# Designing a minibinder for a bacterial zinc-finger protein

The target is a bacterial transcription factor zinc-finger domain-containing protein.

Target sequence: MDCPRCTDEMNLLEGEDISLQRCAECSGIFIDPGDLNRLLLRNGLLVLDRMGGRANIEEIAVACPECSVDLTVIEGNDKSGLRYETCESCGGIWLDLPEADADDLDSIEAAIVEHFREFKG

Starting binder: NPVAERRYRQLVAFMRRRIRGAKSVSKLDKAAAFTFRQYAKGLRVIRRLLSPETARELLDAQEELGEEAYRRLGGRASEEARRLYREFRELAAQ

Computed backbone of the complex, before any changes:
């Protein structure tokens, strides 16, 4: 699966109950919504559809690395710029985690959790 | 080539968000380095695939972002960002 932003091949990172794709160049993450929601719940956070974000259709989104359709940007009301992108076709989630400059799954999971701790719907 | 144009516009938008949203020297340094690497990677490709006018527009935007980020770093830029900036300057002068 290729990064829709960088065209580099994404790296599959697999754990016991989560799998995700990561681009080493931009640190973009593609993850199944079920896996993401389990990670969020495990860390005391709400599942995505309960967070109350709003679609921003004016933002230029990346293409879904699985389906090649344009993703939909979801943004919170907070000025921090917290956001995620979702595929209306497969439900996959794209995250921009440029500060997550590690190849190990535990570090990436921690970065995902911190990203959503700042997200205000 | 509309696919190539759309992809590069999205890349520039990402660079802009990253640079202008950076709240620390470390985040700004990484954003600058990414912008310089993508400039080197993309320069010949976008000049070949896009019209001269569209290519100039997108390169100007990226060059402006790269210069803005490096200026904000000042003397605090990492060795890697300094090296990439020199390469970026050489390529931009062509």
């Amino acid at each position: 699966m290729d990064c829709p932003r960088c065209t580099d091949e994404m790296n599959l990172l697999e754990g016991e109950d989560i799998s995700l794709q990561r681009c080493a160049e931009c640190s973009g993450i593609f993850i199944d919504p079920g896996d993401l929601n389990r990670l969020l719940l495990r860390n005391g956070l709400l599942v995505l559809d309960r967070m109350g974000g709003r679609a921003n259709i004016e933002e230029i989104a990346v293409a879904c690395p699985e389906c090649s359709v344009d993703l939909t940007v979801i943004e919170g009301n907070d000025k921090s710029g917290l956001r995620y992108e979702t595929c209306e076709s497969c439900g996959g989630i794209w995250l921009d985690l440029p500060e997550a400059d590690a190849d190990d799954l535990d570090s990436i999971e921690a970065a995902i959790v911190e990203h959503f701790r700042e997200f205000k719907g | 080539n509309p696919v190539a144009e759309r992809r590069y516009r999205q890349l520039v938008a990402f660079m802009r968000r990253r640079i202008r949203g950076a709240k620390s020297v470390s985040k700004l340094d990484k954003a600058a380095a990414f912008t310089f690497r993508q400039y080197a990677k993309g320069l010949r490709v976008i000049r070949r695939l896009l019209s001269p006018e569209t290519a100039r527009e997108l390169l100007d935007a990226q060059e402006e972002l790269g210069e803005e980020a490096y200026r904000r770093l000042g003397g605090r830029a990492s060795e890697e960002a300094r090296r990439l900036y020199r390469e970026f300057r050489e390529l931009a002068a062509q």

All structures and binding outcomes here are computer predictions, not measurements.

## F14L

What is F14L likely to do to binding? Likely diminish it greatly. In helix 1 of the starting binder, our template, Phe14 rests against the target's Arg5, Cys26 and Asp96. The mutant has no reliable pose, perhaps because leucine cannot replace the ring's broad, flat surface.

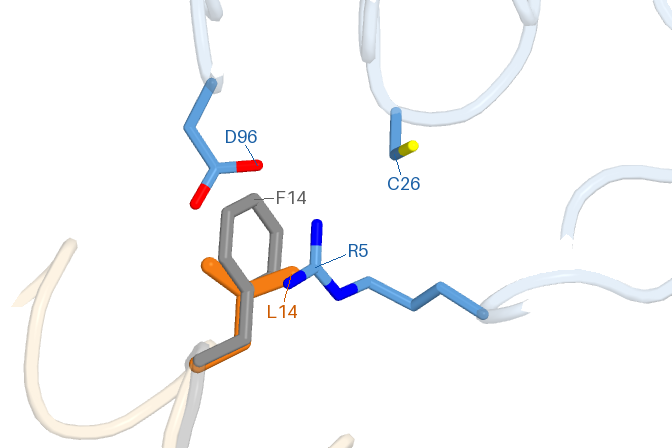
F14L overlaid on the template near Arg5, Cys26 and Asp96, with the old side chain gray, the new orange and target residues blue. In every panel, a dashed line is a polar contact in that particular model; the discussion ignores those that don't recur across predictions.

## R6M, R7Q, Q10L and F34Y

Is the binder expected to bind better with these four changes? No, far worse. The template's Arg6 forms a salt bridge with target Asp70, while Arg7 touches target Thr7 and Gln10 meets target Ile60 and Val62. In helix 2, Phe34 covers target Cys6, Glu25 and Cys26. Methionine cannot keep the bridge, but the mutant's placement is uncertain and no single change can be blamed.

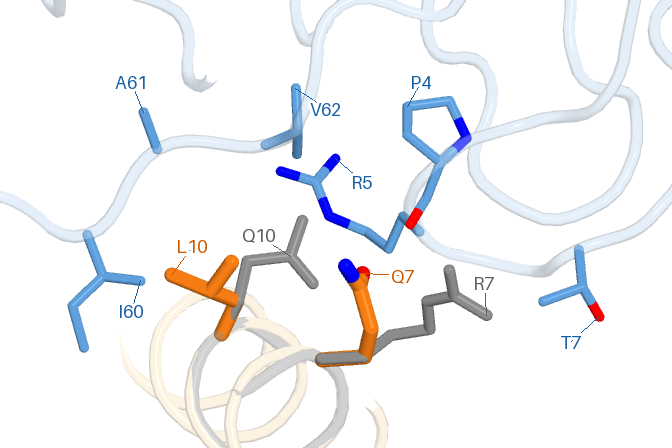
Q10L and R7Q overlaid near target Thr7, Ile60 and Val62.

## R18M, K30R, R37K and K41L

Is this mutant predicted to bind more strongly? No, it appears to bind more weakly, with no dependable pose. Binder Arg18 lies against target Pro98, and Lys30 grazes target Glu99 and Asp101. Binder Arg37 and Lys41 pair with target Glu25 and Asp8, respectively. Leucine at 41 gives up that charge pairing, one possible cause.

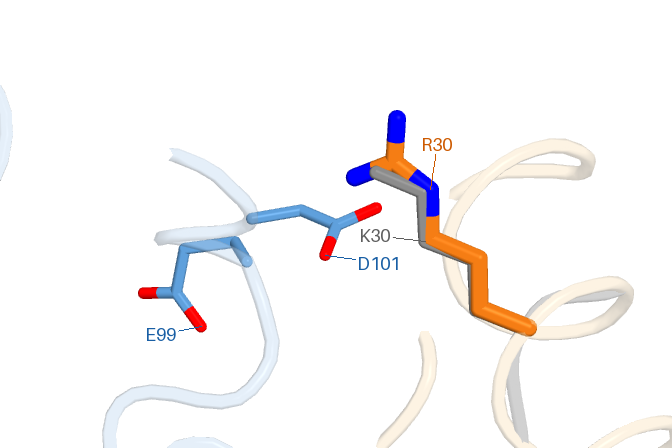
K30R overlaid near target Glu99 and Asp101.

## Q10N, F14Y, R18L and R44E

Can I order this mutant without expecting to lose binding? Yes, predicted binding improves greatly, and it becomes the template. The shorter Asn10 still touches target Val62 and now hydrogen-bonds to target Arg5 and the Ile60 backbone. Tyr14 keeps the ring's contacts and adds a hydrogen bond to the target's Cys26 backbone.

Binder Leu18 takes over the packing against target Pro98, position 44 stays off the interface, and binder Arg9 gains contact with target Ile60. The new hydrogen bonds plausibly help, though the four changes share the credit.

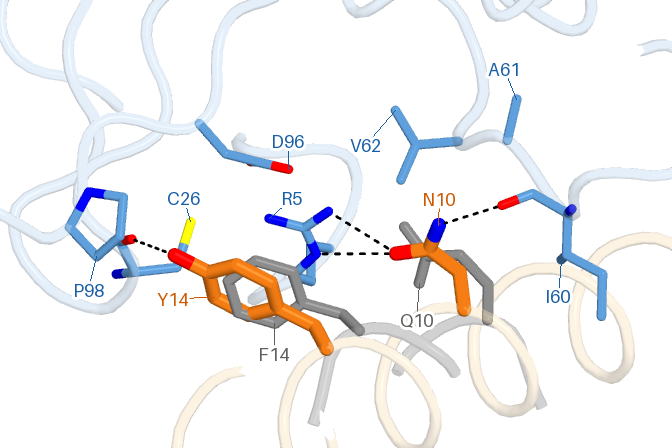
Q10N and F14Y with target Arg5, Cys26, Ile60 and Asp96.

## R6M, R7M, R37E and K41D

Is this mutant expected to bind worse? Yes, far worse, and it finds no convincing pose. The methionines remove binder Arg6's bridge to target Asp70 and replace Arg7 beside target Thr7. The other changes put acids where the binder faces the target's acidic Glu25 and Asp8, probably turning attraction into repulsion.

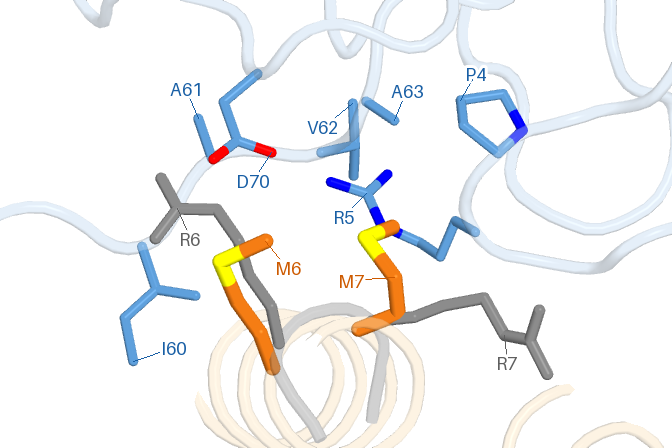
R6M and R7M overlaid near target Arg5, Ala61 and Asp70.

## R7H and L11I

Do these changes reduce predicted affinity? Yes, it seems to decrease. Binder His7 leans on target Arg5, whereas Arg7 touched target Thr7. Binder Ile11 only brushes the Arg5 that leucine packed against. Although Asn10 gains packing with target Ile60, Phe34 loses target Cys6, suggesting a looser fit around this loop.

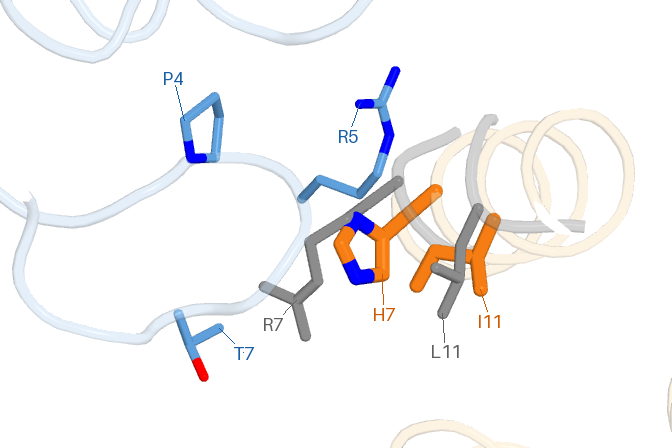
R7H and L11I with target Pro4, Arg5 and Thr7.

## N10R, Y14F, F34Y and E90R

What are these changes likely to do to binding? Likely weaken it sharply, leaving the pose uncertain. The binder trades compact, hydrogen-bonding Asn10 for a long cation and loses the Tyr14 hydroxyl near target Cys26. It also adds a hydroxyl to the packed ring at 34, while position 90, in helix 4, had no steady contact. Their effects cannot be separated here.

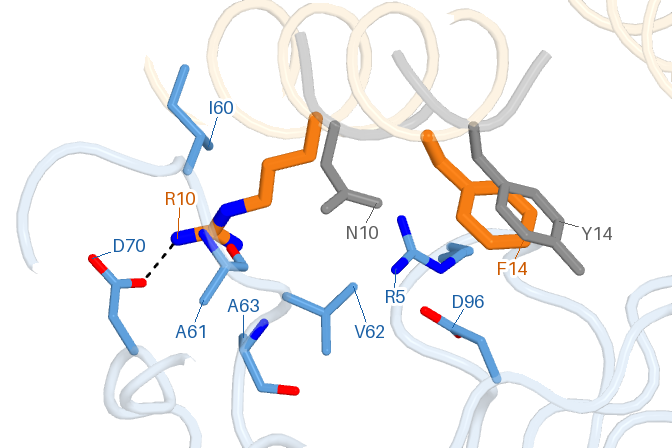
N10R and Y14F with target Arg5, Ile60 and Asp96.

## Y14I

Is the binder predicted to bind better with Y14I? No, much worse, with no settled pose. Isoleucine has neither the ring that spans target Arg5, Cys26 and Asp96 nor a hydroxyl for the Cys26 backbone. As with leucine, greasiness alone seems insufficient.

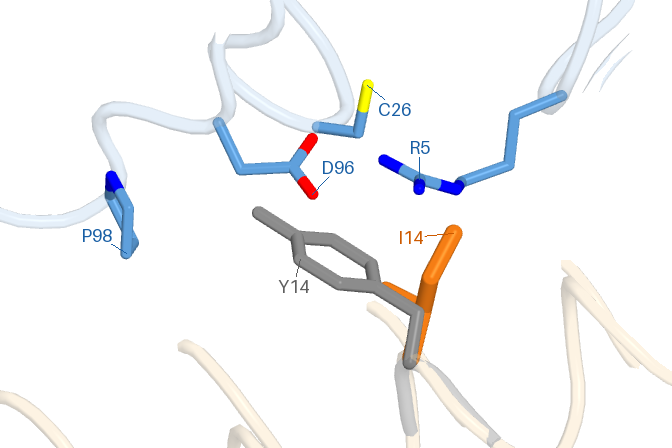
Y14I overlaid near target Arg5, Cys26 and Asp96.

## R6N, R7T, R9M and K27Y

Is this mutant predicted to bind more strongly? No, it appears far weaker. Binder Asn6 loses arginine's bridge to target Asp70 and hydrogen bond to the Ala61 backbone, and binder Thr7 only skims target Pro4 and Arg5. Met9 preserves contact with target Ile60, and Tyr27 packs more closely than lysine against target Pro98 and Glu99. The losses in helix 1 may outweigh that added packing.

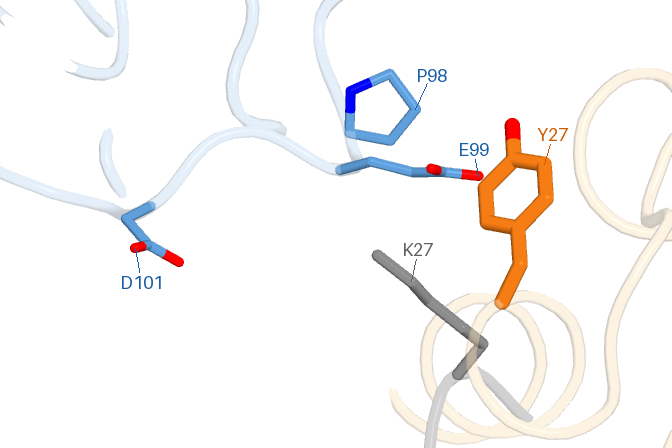
K27Y with target Pro98, Glu99 and Asp101.

## N10Y and L11W

Can I order this pair without expecting to lose binding? No, binding likely drops steeply, and no trustworthy pose emerges. Binder Asn10 and Leu11 both contact target Arg5. Two bulky aromatics may crowd it while sacrificing asparagine's hydrogen bonds.

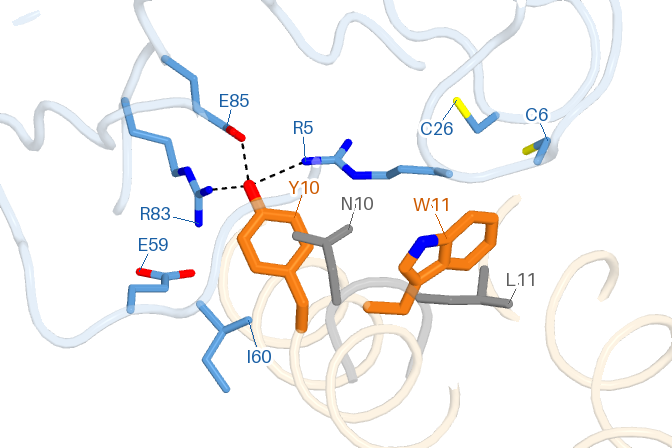
N10Y and L11W with target Arg5, Cys26 and Ile60.

## K41R

Is K41R expected to bind worse? No, better, so it becomes the template. Binder Lys41 bridged to target Asp8 and hydrogen-bonded to target Thr7 and the Cys6 backbone. Arginine gives up those hydrogen bonds but bridges to both Asp8 and Glu25. Its broad charged tip seems suited to spanning two acids.

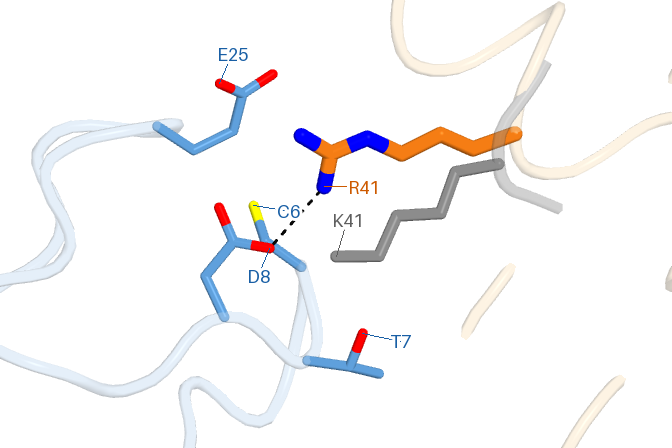
K41R with target Cys6, Thr7, Asp8 and Glu25.

## Y14W

Does Y14W reduce predicted affinity? Yes, it seems to fall substantially, and the pose becomes unreliable. Tryptophan is aromatic, but its double ring may be too wide for the space among target Arg5, Cys26 and Asp96. It also lacks tyrosine's hydroxyl.

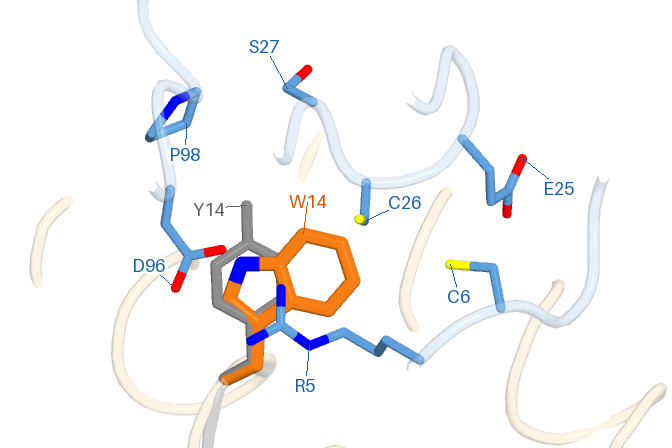
Y14W overlaid near target Arg5, Cys26 and Asp96.

## Y14I on the Arg41 template

What is Y14I likely to do to binding now? Likely diminish it greatly, again without a clear pose. Binder Arg41's extra salt bridge apparently cannot compensate for losing tyrosine's packing and its hydrogen bond to target Cys26.

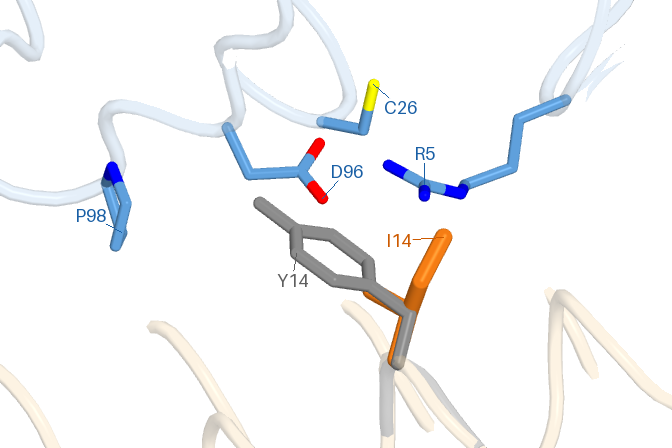
Y14I overlaid on the template beside target Arg5, Cys26 and Asp96.

## R7L and Y14W

Should the binder bind better with this pair, by prediction? No, far worse, and its placement is unresolved. In this template Arg7 hydrogen-bonds to the target's Arg5 backbone, which leucine's side chain cannot do. Y14W alone already causes a large drop, so R7L's own effect is unclear.

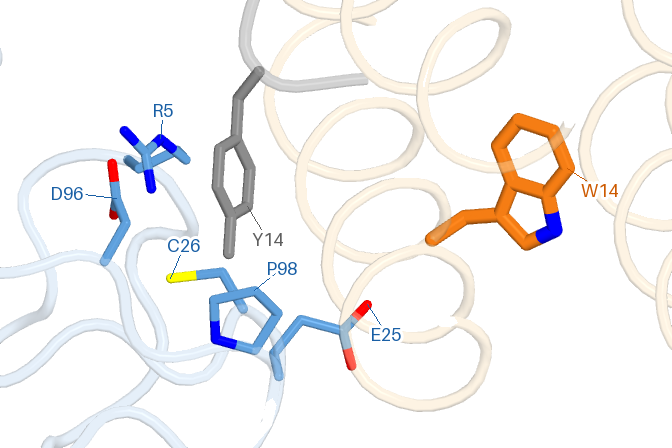
Y14W overlaid near target Arg5, Glu25, Cys26 and Asp96.

## R6I, R7E, N10Q and R17M

Is this mutant predicted to bind more strongly? No, it appears much weaker, with no credible pose. The binder loses the arginines that engage target Asp70, the Arg5 backbone and Asp96, and lengthens the amide at 10. Removing binder Arg17 should ease repulsion from target Arg5 and Arg83, but any such benefit fails to rescue the set.

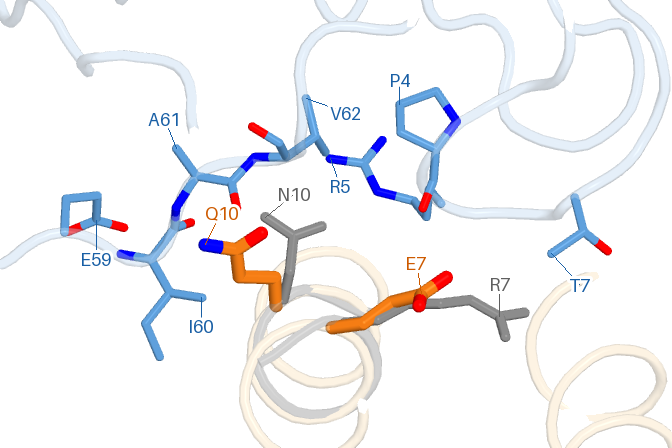
R7E and N10Q overlaid near target Arg5, Thr7 and Ile60.

## N10R

Can I order N10R without expecting to lose binding? No, binding likely drops a great deal. Binder Arg10 retains the hydrogen bond to the target's Ile60 backbone, packs against Ile60 and Ala61, and bridges to Glu85. However, it loses the hydrogen bond to target Arg5 and brings positive charge close to both Arg5 and Arg83.

Binder Arg6 and Tyr14 also lose packing against target Asp70 and Cys26, respectively. Repulsion and a disturbed fit probably outweigh the new bridge.

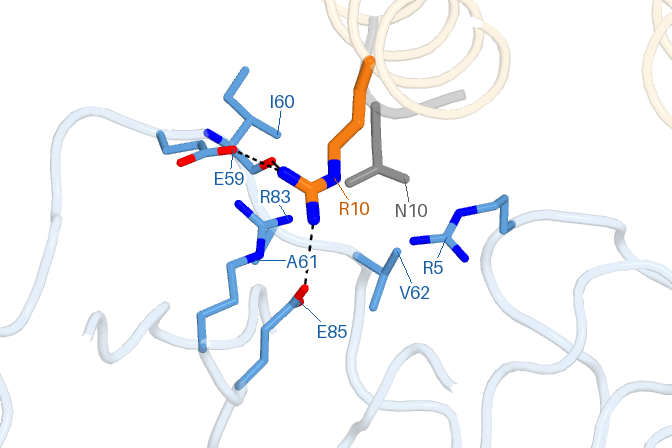
N10R with target Arg5, Ile60, Arg83 and Glu85.

## P2A and V45E

Is this mutant expected to bind worse? No, better, and both changes are kept. Neither binder position steadily touches the target before or after, so contacts do not explain the gain. An effect on helices 1 and 2 themselves is possible.

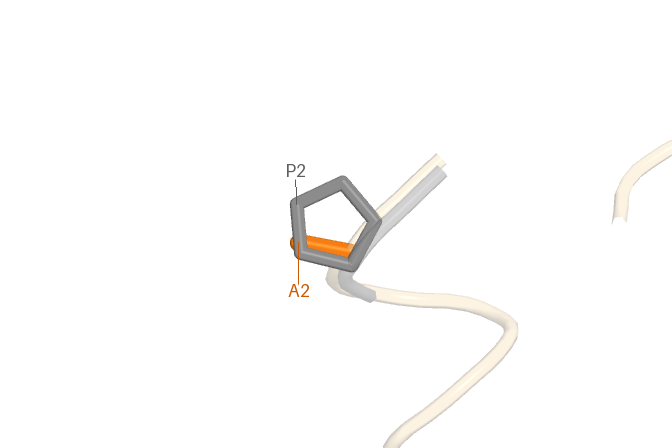
P2A, with no target residue near enough to draw.

## What the target wants from a binder

The best design carries P2A, Q10N, F14Y, R18L, K41R, R44E and V45E. It is predicted to bind far better than the starting binder, with a confidently modelled interface.

Final binder: NAVAERRYRNLVAYMRRLIRGAKSVSKLDKAAAFTFRQYARGLEEIRRLLSPETARELLDAQEELGEEAYRRLGGRASEEARRLYREFRELAAQ

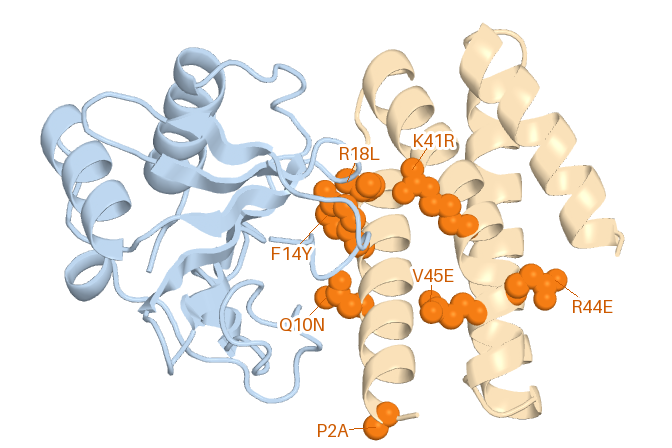
The final complex, with the target pale blue, the binder pale orange and side chains that differ from the start as orange spheres.

In binder helix 1, the predictions favor a single aromatic ring at 14, against target Arg5, Cys26 and Asp96. The best design uses tyrosine, which also hydrogen-bonds to the Cys26 backbone. They favor small, neutral Asn10 for bonding to target Arg5 and the Ile60 backbone. Binder Leu11, Leu18 and Phe34 add packing against target Arg5, Pro98 and the Cys6, Glu25 and Cys26 patch, respectively.

Around this center, the predictions favor positive side chains facing target acids: Arg6 with Asp70, Arg17 with Asp96, Lys30 with Asp101, Arg37 with Glu25, and Arg41 with both Asp8 and Glu25. Of these, only position 41 is tested alone.

They disfavor leucine, isoleucine or tryptophan at binder position 14 and arginine at 10. On the weaker evidence of combined changes, they also argue against bulky rings at 10 and 11, acids at 37 and 41, and replacing the binder's Arg6 or Arg7.